Side-chain swaps in an antibody Fv modelled against a utrophin-like protein

The target is a utrophin-like protein from Ecdysozoa, possibly a single domain of it, with the sequence: QQVDGPSATTLKYQRQKDERVDVQKKTFAKWINSQLEKVTEAPISDLFTDLQDGQKLLVLLEMLCGEKVKPERGKMRVHYLNNVNKALQILEKNNVKLVNISNNDIVDGSPKLTLGLVWSIILHWQVKDVMKDMVSVDNDNNY

The starting Fv, with VH and VL each numbered sequentially, is: VH: EVQLQQSGTVLARPGTSVKMSCKASGYTFTKYRIHWVKQRPGQGLEWIGSIYPGDGKTNYKQKFKGKAKLTAVTSASTAYMEVNSLTNEDSAVYYCTRLDSYSGLDYWGQGTLVTVSA VL: DIQMTQTTSSLSASLGDRVTIGCRASQDVRMRLNWYQQKPDGAVRLLIYYLDYLQSGVPSRFSGSGSGTHFSLTISNLEQEDIGTYFCHQSLTRLQTFGSGTKLEIK

This is the structural model for those sequences.
């Protein structure tokens, strides 16, 4: 009997990594859905599949930064690529640091790169919100 | 193709309830909100409320809270609206429709006529 | 609540005309402004969504325009099949609202 499979330690590591990705996926989806609720958009349920056509990303960015965007409604890959590219361009205009993420990565549903994109969005707009709150508090205490 | 097929005409007595259905096909039922719209004879379209079948969450126009109840059965891809304590003011055509991700009501059912008469 | 106003309740025009139907919102609805056609038999269909995007299967003679709180639906080269009632609709807020409708008749 020959066994060349990964060790028990390696399999445990892969399970823990998979569990962490799943938690991040659900947490990020909840954050996106809290934004989408403001405009009565249907929530997303699977981060990696539900962002592939770029349309939810464009709605999210309209909410966060007010950009008017004309999404493509087609169901072919080229339409998805164009929509995600529009989203990436909006992010660059807003000084969101992109870590070598392409529209193909999002359309392909890459877990790592989709999480990275969404995390960059969350960090940017949550940091921006905190800074607004700090300025508002200072103004209220002007004596 | 996306279709919303509504249940047939209802003749009802005042004080009773009616439950009408909206069966969806051609798309993933749990991914889109279903909205309901009322139209009395000779009148415009009046929004009643919506339901997200994925989690059952509802929104209602204030005048319809307690009057209309929206539910969905995901295994049957069917949304329902129940209207209680019927009066003549409830005589109308009721439409179900689906909200697209850019906030358009892109597919409409054919309507359910409800007539309430003494 | 955001109120949608269509001041013209009915409009008569001739075949081939260019017709414009107006709609006003009580608050800025951004680009979440949509138009629907209701045929005389009661069938309702989406014409224009997200301010000025044409729904699939809708003739290109329909177009939307406007911004903020003032919006228009334009029908160029009016045809017999365009008889019906036209509604604007804001979908920005959870409480969705329709205009009262503009009935289009052909002379």
């Amino acid at each position: 009997q020959q066994v060349d499979g990964p060790s028990a330690t390696t399999l445990k590591y892969q399970r823990q990594k998979d569990e962490r990705v799943d938690v991040q996926k659900k947490t990020f989806a909840k954050w996106i859905n809290s934004q989408l609720e403001k405009v009565t958009e249907a929530p997303i349920s699977d981060l990696f599949t539900d962002l592939q056509d770029g349309q939810k990303l464009l709605v999210l960015l309209e909410m966060l930064c007010g950009e008017k965007v004309k999404p493509e409604r087609g169901k072919m890959r080229v339409h998805y690529l164009n929509n995600v590219n529009k989203a990436l361009q909006i992010l660059e205009k807003n000084n969101v640091k992109l870590v070598n993420i392409s529209n193909n990565d999002i359309v392909d549903g890459s877990p790592k790169l989709t999480l990275g994109l969404v995390w960059s969005i969350i960090l940017h707009w949550q940091v921006k919100d905190v800074m607004k709150d700090m300025v508002s508090v200072d103004n209220d205490n002007n004596y | 193709e996306v279709q919303l097929q509504q249940s047939g005409t209802v003749l009802a007595r005042p004080g009773t309830s009616v439950k009408m259905s909206c069966k969806a096909s051609g798309y993933t039922f749990t991914k889109y909100r279903i909205h309901w719209v009322k139209q009395r004879p000779g009148q415009g379209l009046e929004w009643i409320g919506s339901i997200y079948p994925g989690d059952g969450k509802t929104n209602y126009k204030q005048k319809f809270k307690g009057k209309a109840k929206l539910t969905a059965v995901t295994s049957a891809s069917t949304a329902y609206m129940e209207v209680n304590s019927l009066t003549n003011e409830d005589s109308a055509v009721y439409y179900c429709t689906r909200l697209d991700s850019y906030s358009g009501l892109d597919y409409w059912g054919q309507g359910t006529l409800v007539t309430v008469s003494a | 609540d955001i109120q949608m106003t269509q001041t013209t309740s009915s409009l008569s025009a001739s075949l081939g005309d260019r017709v414009t139907i107006g709609c006003r919102a009580s608050q800025d609805v951004r680009m979440r402004l949509n138009w629907y056609q209701q045929k005389p038999d009661g069938a309702v269909r989406l014409l224009i969504y997200y301010l000025d995007y044409l729904q699939s299967g809708v003739p290109s003679r329909f177009s939307g325009s406007g911004s903020g709180t003032h919006f228009s639906l334009t029908i160029s080269n009016l045809e017999q099949e365009d008889i019906g009632t036209y509604f604007c609709h804001q979908s920005l807020t959870r409480l969705q609202t329709f205009g009262s409708g503009t009935k289009l008749e052909i002379k």

Nothing here has been measured, and all structures and effects on binding are a model's predictions.

The first candidate combines VH Y52W + VL R32Y. In the starting design, which serves as the baseline, VH Y52 rests against target A42 and P43, and VL R32 forms salt bridges with target E41 and E62. The predicted outcome for binding is a large decline. No reliable pose emerges. The bulkier tryptophan may fit poorly, and tyrosine cannot offset two acidic side chains, but the two effects cannot be separated.

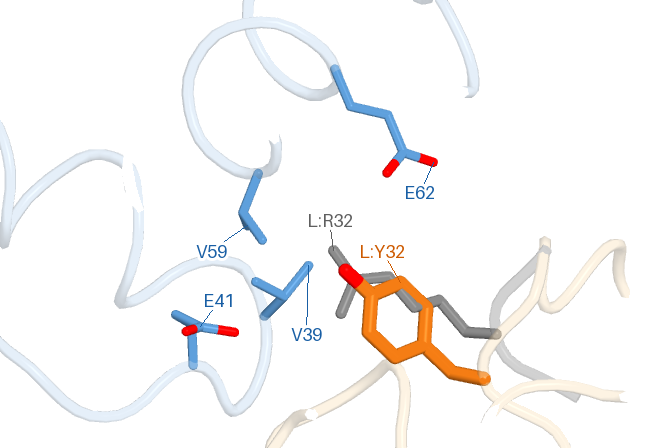
VL R32Y is shown near target E41 and E62, with the old side chain gray, the new one orange and target residues blue. Dashes in these pictures mark polar contacts in a single prediction; some don't hold up in repeat predictions, and the text doesn't count them.

The next candidate, VL M31G, alters a CDR-L1 methionine that lies against target K68. With this swap applied, binding is predicted to be reduced. The complex cannot be placed with confidence. Glycine removes the nonpolar contact with the lysine and makes the loop more flexible, either of which could account for the loss.

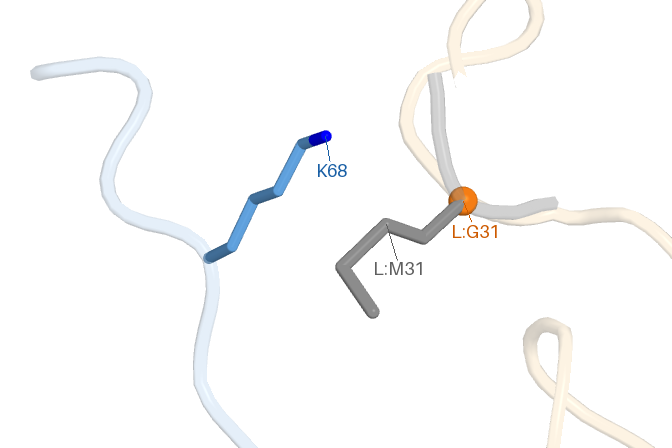
VL M31G is shown beside target K68, with the variant laid onto the earlier pose.

In VH K31E + VL R32K, the VH lysine only grazes target A42 and S45, while the VL arginine bridges target E41 and E62. The modelled interaction is greatly weakened, again without a dependable pose. Lysine keeps the charge at VL 32 but has less reach, and the new VH glutamate may be repelled by nearby target acids. Neither explanation is tested alone.

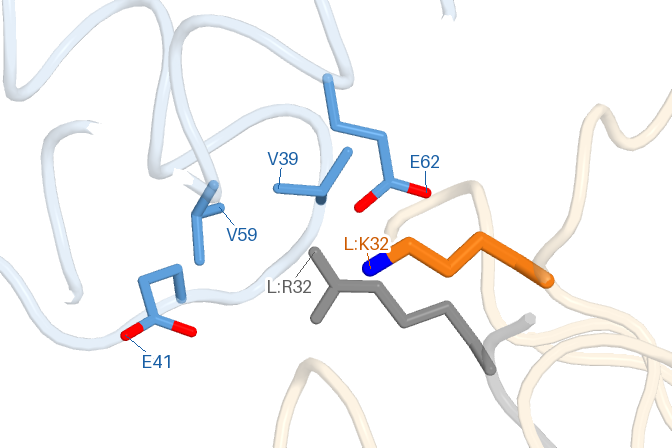
VL R32K is shown with target V39, E41, V59 and E62.

Another candidate pairs VH Y52W + VH Y102S. Y52 covers target A42 and P43, and Y102, in CDR-H3, contacts target Q55, V59 and P71 and hydrogen-bonds to the Q55 backbone. The computed outcome is a decline, and the pose is uncertain. Serine gives up a broad aromatic surface, although Y52W, now present in two weakened candidates, may also contribute.

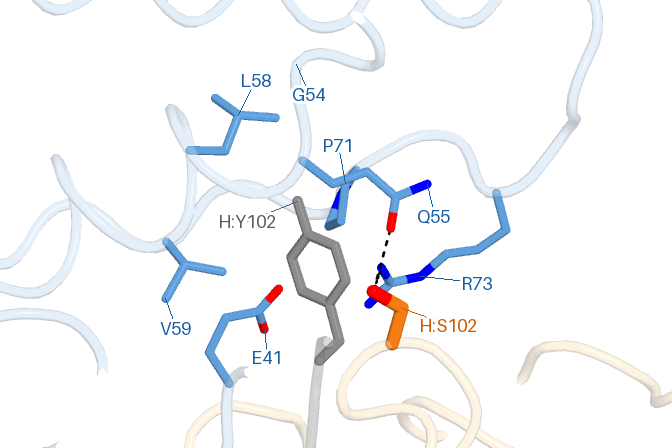
VH Y102S is shown among target Q55, V59, P71 and R73.

The swaps VH R33F + VL Q96V both concern target T40, which the CDR-H1 arginine brushes and the CDR-L3 glutamine engages through a hydrogen bond. With both applied, predicted binding is greatly enhanced. VH F33 settles against target E41 and A42, while VL V96 makes only slight contact with T40. VL L92 gains a backbone-to-backbone hydrogen bond with target T40, and VL R94 gains bonds to the backbone of target V39 and E41. Replacing two long polar side chains with nonpolar ones probably lets this target loop sit more snugly against CDR-L3. The credit belongs to the pair, which enters the baseline.

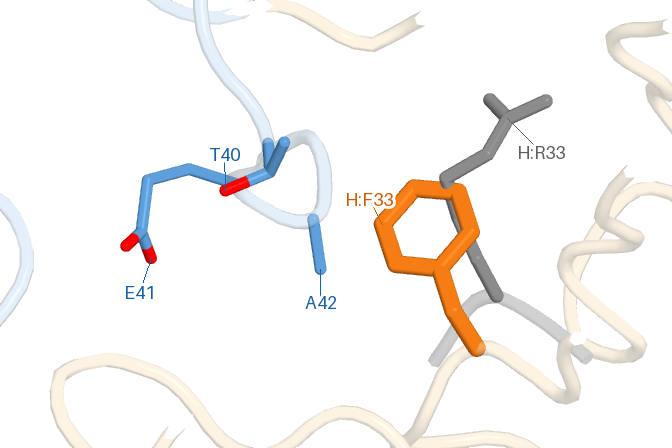
VH R33F is shown beside target T40, E41 and A42.

VL Y53D changes a CDR-L2 tyrosine that leans on target K68 and K70 and hydrogen-bonds to the K70 backbone. In this variant, the modelled interaction is essentially preserved. The aspartate still touches K70 and forms a salt bridge with it, which plausibly offsets the lost ring contact and backbone bond. The baseline keeps its tyrosine.

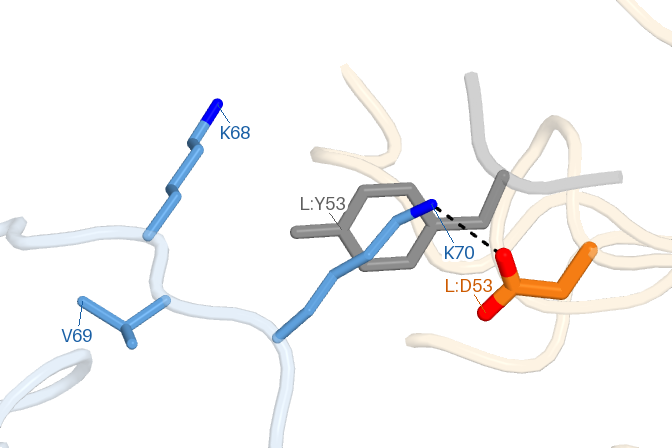
VL Y53D is shown with target K68, V69 and K70.

The candidate VL M31G + VL R94I replaces the methionine against target K68 and the arginine that bonds to the backbone of target E37, V39 and E41. The predicted outcome is a decline. VL G31 has no lasting contact, and VL I94 touches target T40 but cannot donate side-chain hydrogen bonds. Those bonds are a likely loss, but M31G was unfavorable by itself, so the share due to R94I is unknown.

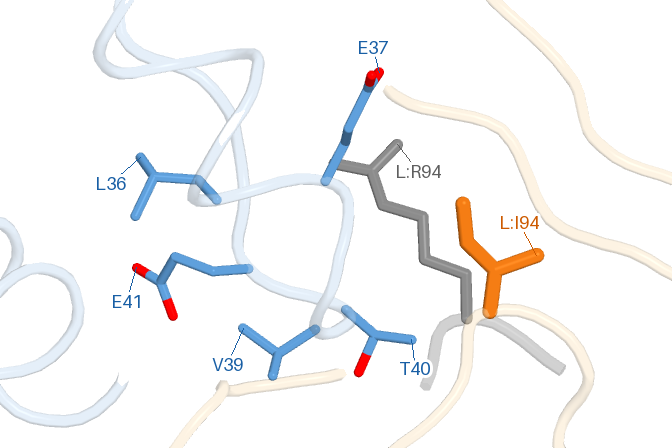
VL R94I is shown along target L36, E37, V39, T40 and E41.

In VH F33I + VH D100P, the phenylalanine lies on target E41 and A42, and the aspartate forms a salt bridge with target R73. With these swaps, binding is expected to be maintained. VH I33 covers the same two residues, whereas VH P100 makes no stable contact. VL R94 loses two backbone partners, and VH Y102 and VL V96 gain some packing. It seems that VH 33 accepts another hydrophobic shape and that the salt bridge is dispensable. Neither swap is kept.

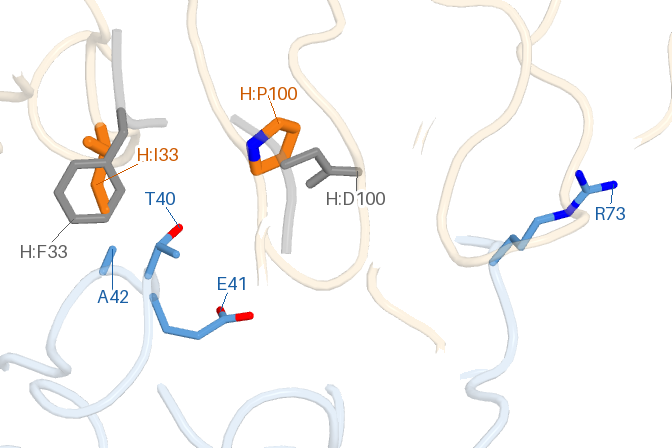
VH F33I + VH D100P is shown with target T40, E41, A42 and R73.

VL R30F + VL L92Y alters two residues that bond to the target backbone, R30 at E62 and L92 at T40. The computed interaction is about as strong as before. VL F30 trades its hydrogen bond for packing against target E62 and K68. VL Y92 touches target V39 and retains the T40 bond, presumably because that bond uses main-chain atoms. The baseline is unchanged.

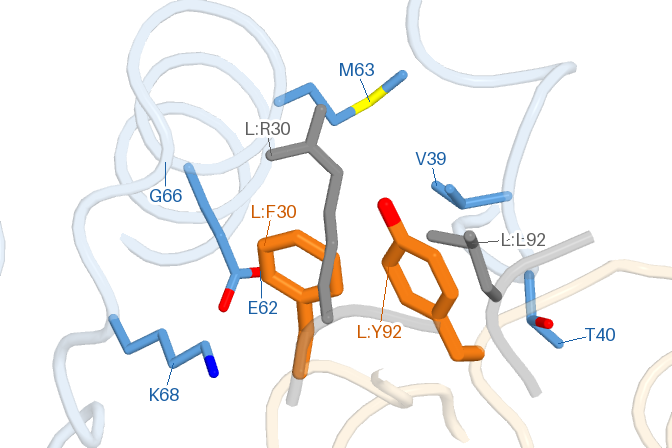
VL L92Y + VL R30F is shown with target V39, T40, E62 and K68.

The candidate VH D100S + VL Y53W replaces the aspartate paired with target R73 and the tyrosine on target K68 and K70. The predicted outcome is an improvement. VH S100 holds R73 with a hydrogen bond, and VL W53 spreads across target K68, V69, K70 and P71. Elsewhere, VH K31 gains bonds to target S45 and D50, and VH S101 exchanges target E41 for Q55. The larger ring plausibly suits the nonpolar surface of valine, proline and lysine stems, though its effect is not isolated. Both swaps join the baseline.

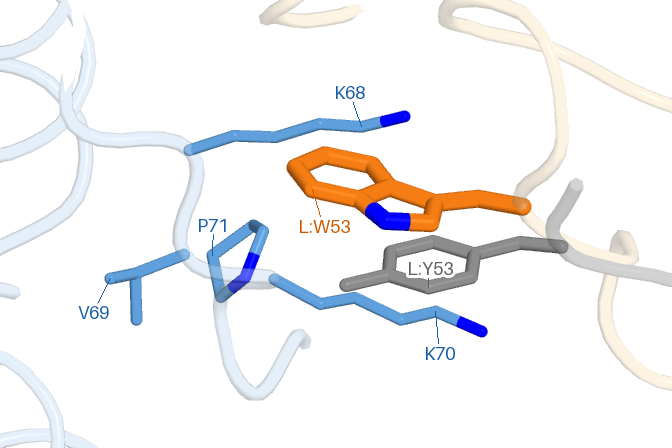
VL Y53W is shown with target K68, V69, K70 and P71.

In VH Y52F + VL R32S, the tyrosine sits on target A42 and P43, and the arginine touches target V39 while bridging E41 and E62. With this pair applied, predicted binding is maintained. VH F52 makes the same contacts, suggesting that the hydroxyl is unnecessary. VL S32 has no persistent contact, so the salt bridges appear expendable in this baseline. The earlier declines involving VL R32 may therefore reflect the accompanying swaps, the larger replacements or the weaker starting interface. The pair is not adopted.

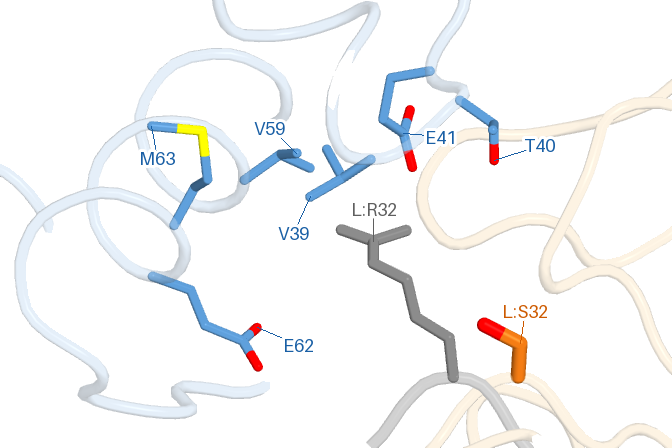
VL R32S is shown near target V39, E41 and E62.

VL Y49D changes a framework tyrosine that lies against target R73 and hydrogen-bonds to it. In this variant, the modelled interaction is strengthened. The pose shifts, and the aspartate itself makes no steady contact. VH K57 gains a salt bridge with target E37, while VH S101 now bonds to target K75 and uses its backbone to reach Q55. Removing the ring may permit a better seating, and a negative charge may suit the basic loop around target R73, but local contacts do not explain the gain. The swap is carried into the baseline.

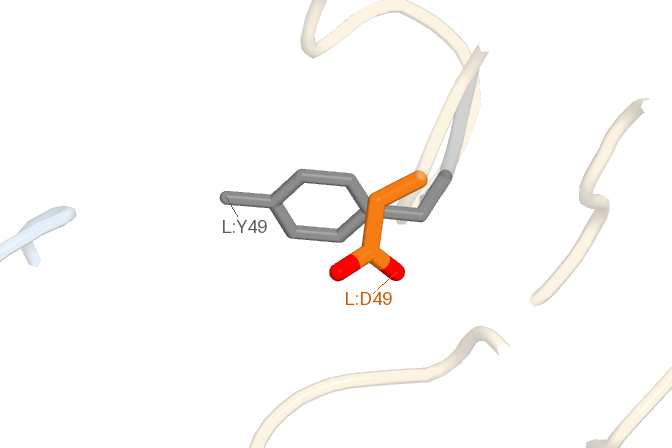
VL Y49D is shown with the old binder laid onto the new pose and no target residue close enough to be drawn.

The candidate VL W53D replaces the tryptophan that now covers target K70, P71 and R73. The computed outcome is a large decline. VL D53 forms a salt bridge with K70 and still touches R73, and VL D49 also pairs with R73. However, the P71 contact disappears, as do the VH S101 bonds to target Q55 and K75. Aspartate matched tyrosine here in an earlier baseline, so the likely lesson is that charge cannot replace tryptophan's broader coverage in the shifted pose. Crowding three aspartates at VL 49, 52 and 53 may add to the cost.

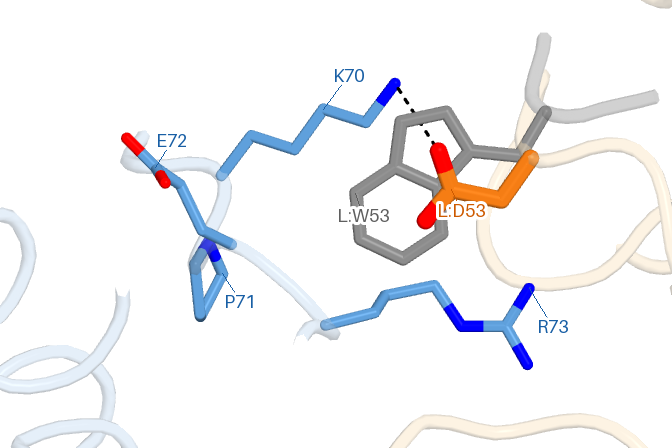
VL W53D is shown with target K70, P71, E72 and R73.

In VH Y102D + VL L92F, the tyrosine contacts target Q55, P71 and K75 and bonds to K75 and the G74 backbone, while the leucine's main chain binds target T40. With both swaps applied, predicted binding is sharply reduced. VH D102 is left with a salt bridge to target R73, and neighboring S101 loses its bonds to target Q55 and K75. VL F92 keeps the backbone pairing and touches target V39. Since tyrosine was tolerated at VL 92, loss of the VH ring is the more probable cause.

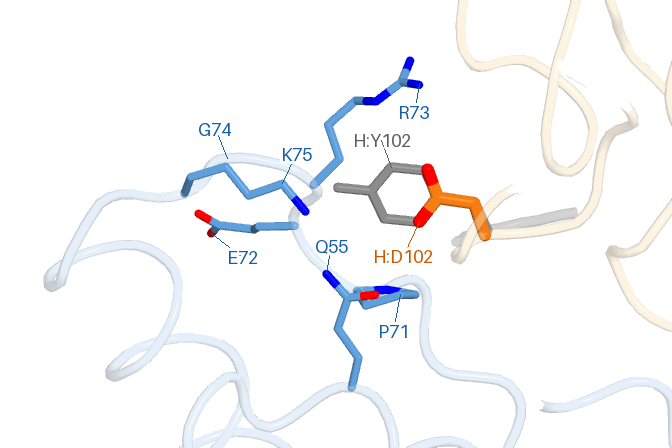
VH Y102D is shown with target Q55, P71, R73, G74 and K75.

VH Y52S + VL R94K alters the ring over target A42 and P43 and the arginine that lies along target E37 and V39, bonding to the V39 and E41 backbone. The modelled interaction is much weakened. VH S52 scarcely reaches P43, and VL K94 moves toward target E37 and K38, bonding to the E37 backbone. Serine probably leaves the proline exposed, and lysine lacks arginine's spread of hydrogen-bond donors. Either loss, or both, could be responsible.

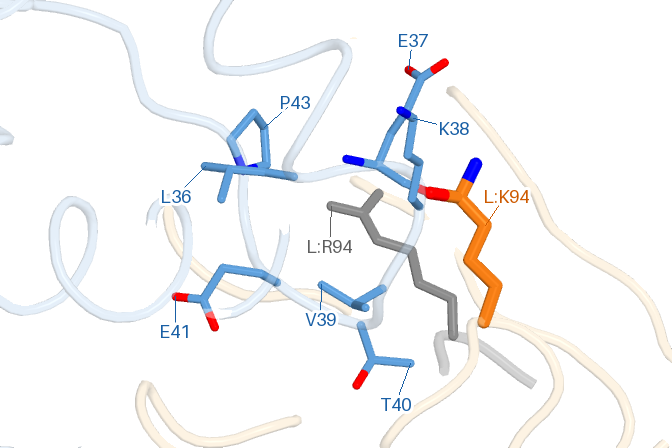
VL R94K is shown along target E37, K38, V39 and E41.

The candidate VL L54S + VL T93N changes two residues whose main chains bond to the target, L54 to R73 and T93 to T40. The predicted outcome is no appreciable change. VL S54 keeps its bond, as might be expected of a backbone contact. VL N93 only skims target K38, V39 and T40, perhaps at little cost because neighboring residues also hold T40. The baseline stays as it is.

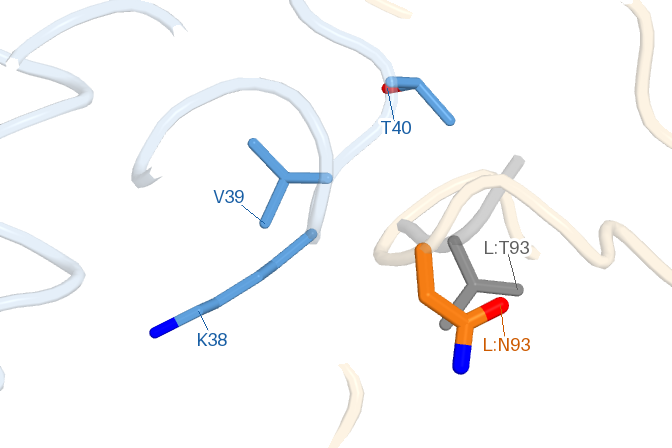
VL T93N is shown beside target K38, V39 and T40.

The best design overall carries VH R33F + VH D100S + VL Y49D + VL Y53W + VL Q96V. It has a confidently modelled interface and is predicted to bind far better than the starting Fv. Its sequence is: VH: EVQLQQSGTVLARPGTSVKMSCKASGYTFTKYFIHWVKQRPGQGLEWIGSIYPGDGKTNYKQKFKGKAKLTAVTSASTAYMEVNSLTNEDSAVYYCTRLSSYSGLDYWGQGTLVTVSA VL: DIQMTQTTSSLSASLGDRVTIGCRASQDVRMRLNWYQQKPDGAVRLLIDYLDWLQSGVPSRFSGSGSGTHFSLTISNLEQEDIGTYFCHQSLTRLVTFGSGTKLEIK

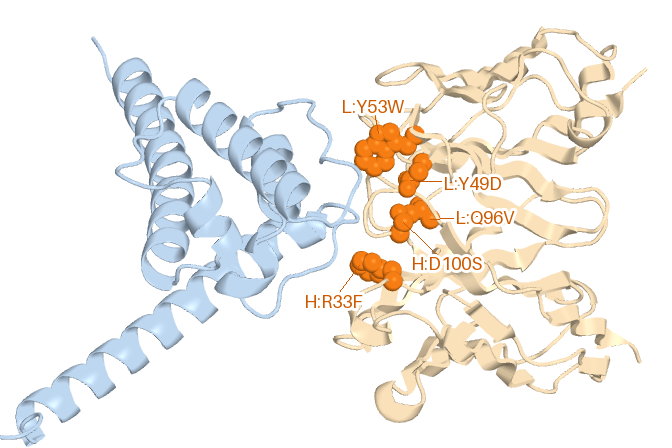
The final complex is shown with the target pale blue, the binder pale orange and the side chains that differ from the start as orange spheres.

The predictions favor a binder that grips two target stretches. Along target E37 to P43, they favor the main chain of VL 91 to 93 bonding to T40, arginine at VL 94 to engage the target backbone, nonpolar residues at VH 33 and VL 96, and tyrosine or phenylalanine at VH 52. Along target K68 to K75, they favor methionine at VL 31, tryptophan at VL 53 and tyrosine at VH 102, the two rings both contacting target P71. Aspartate at VL 49 is preferred to tyrosine, apparently for indirect reasons, whereas VL 30, VL 54 and VH 100 look more permissive. The clearest swaps to avoid are glycine at VL 31 and aspartate in place of VL W53. On the evidence of paired swaps only, the predictions also disfavor shrinking VH 102, placing serine or tryptophan at VH 52, and replacing VL R94. Although this target surface is rich in charges, the models generally favor broad packing and backbone hydrogen bonds over additional salt bridges.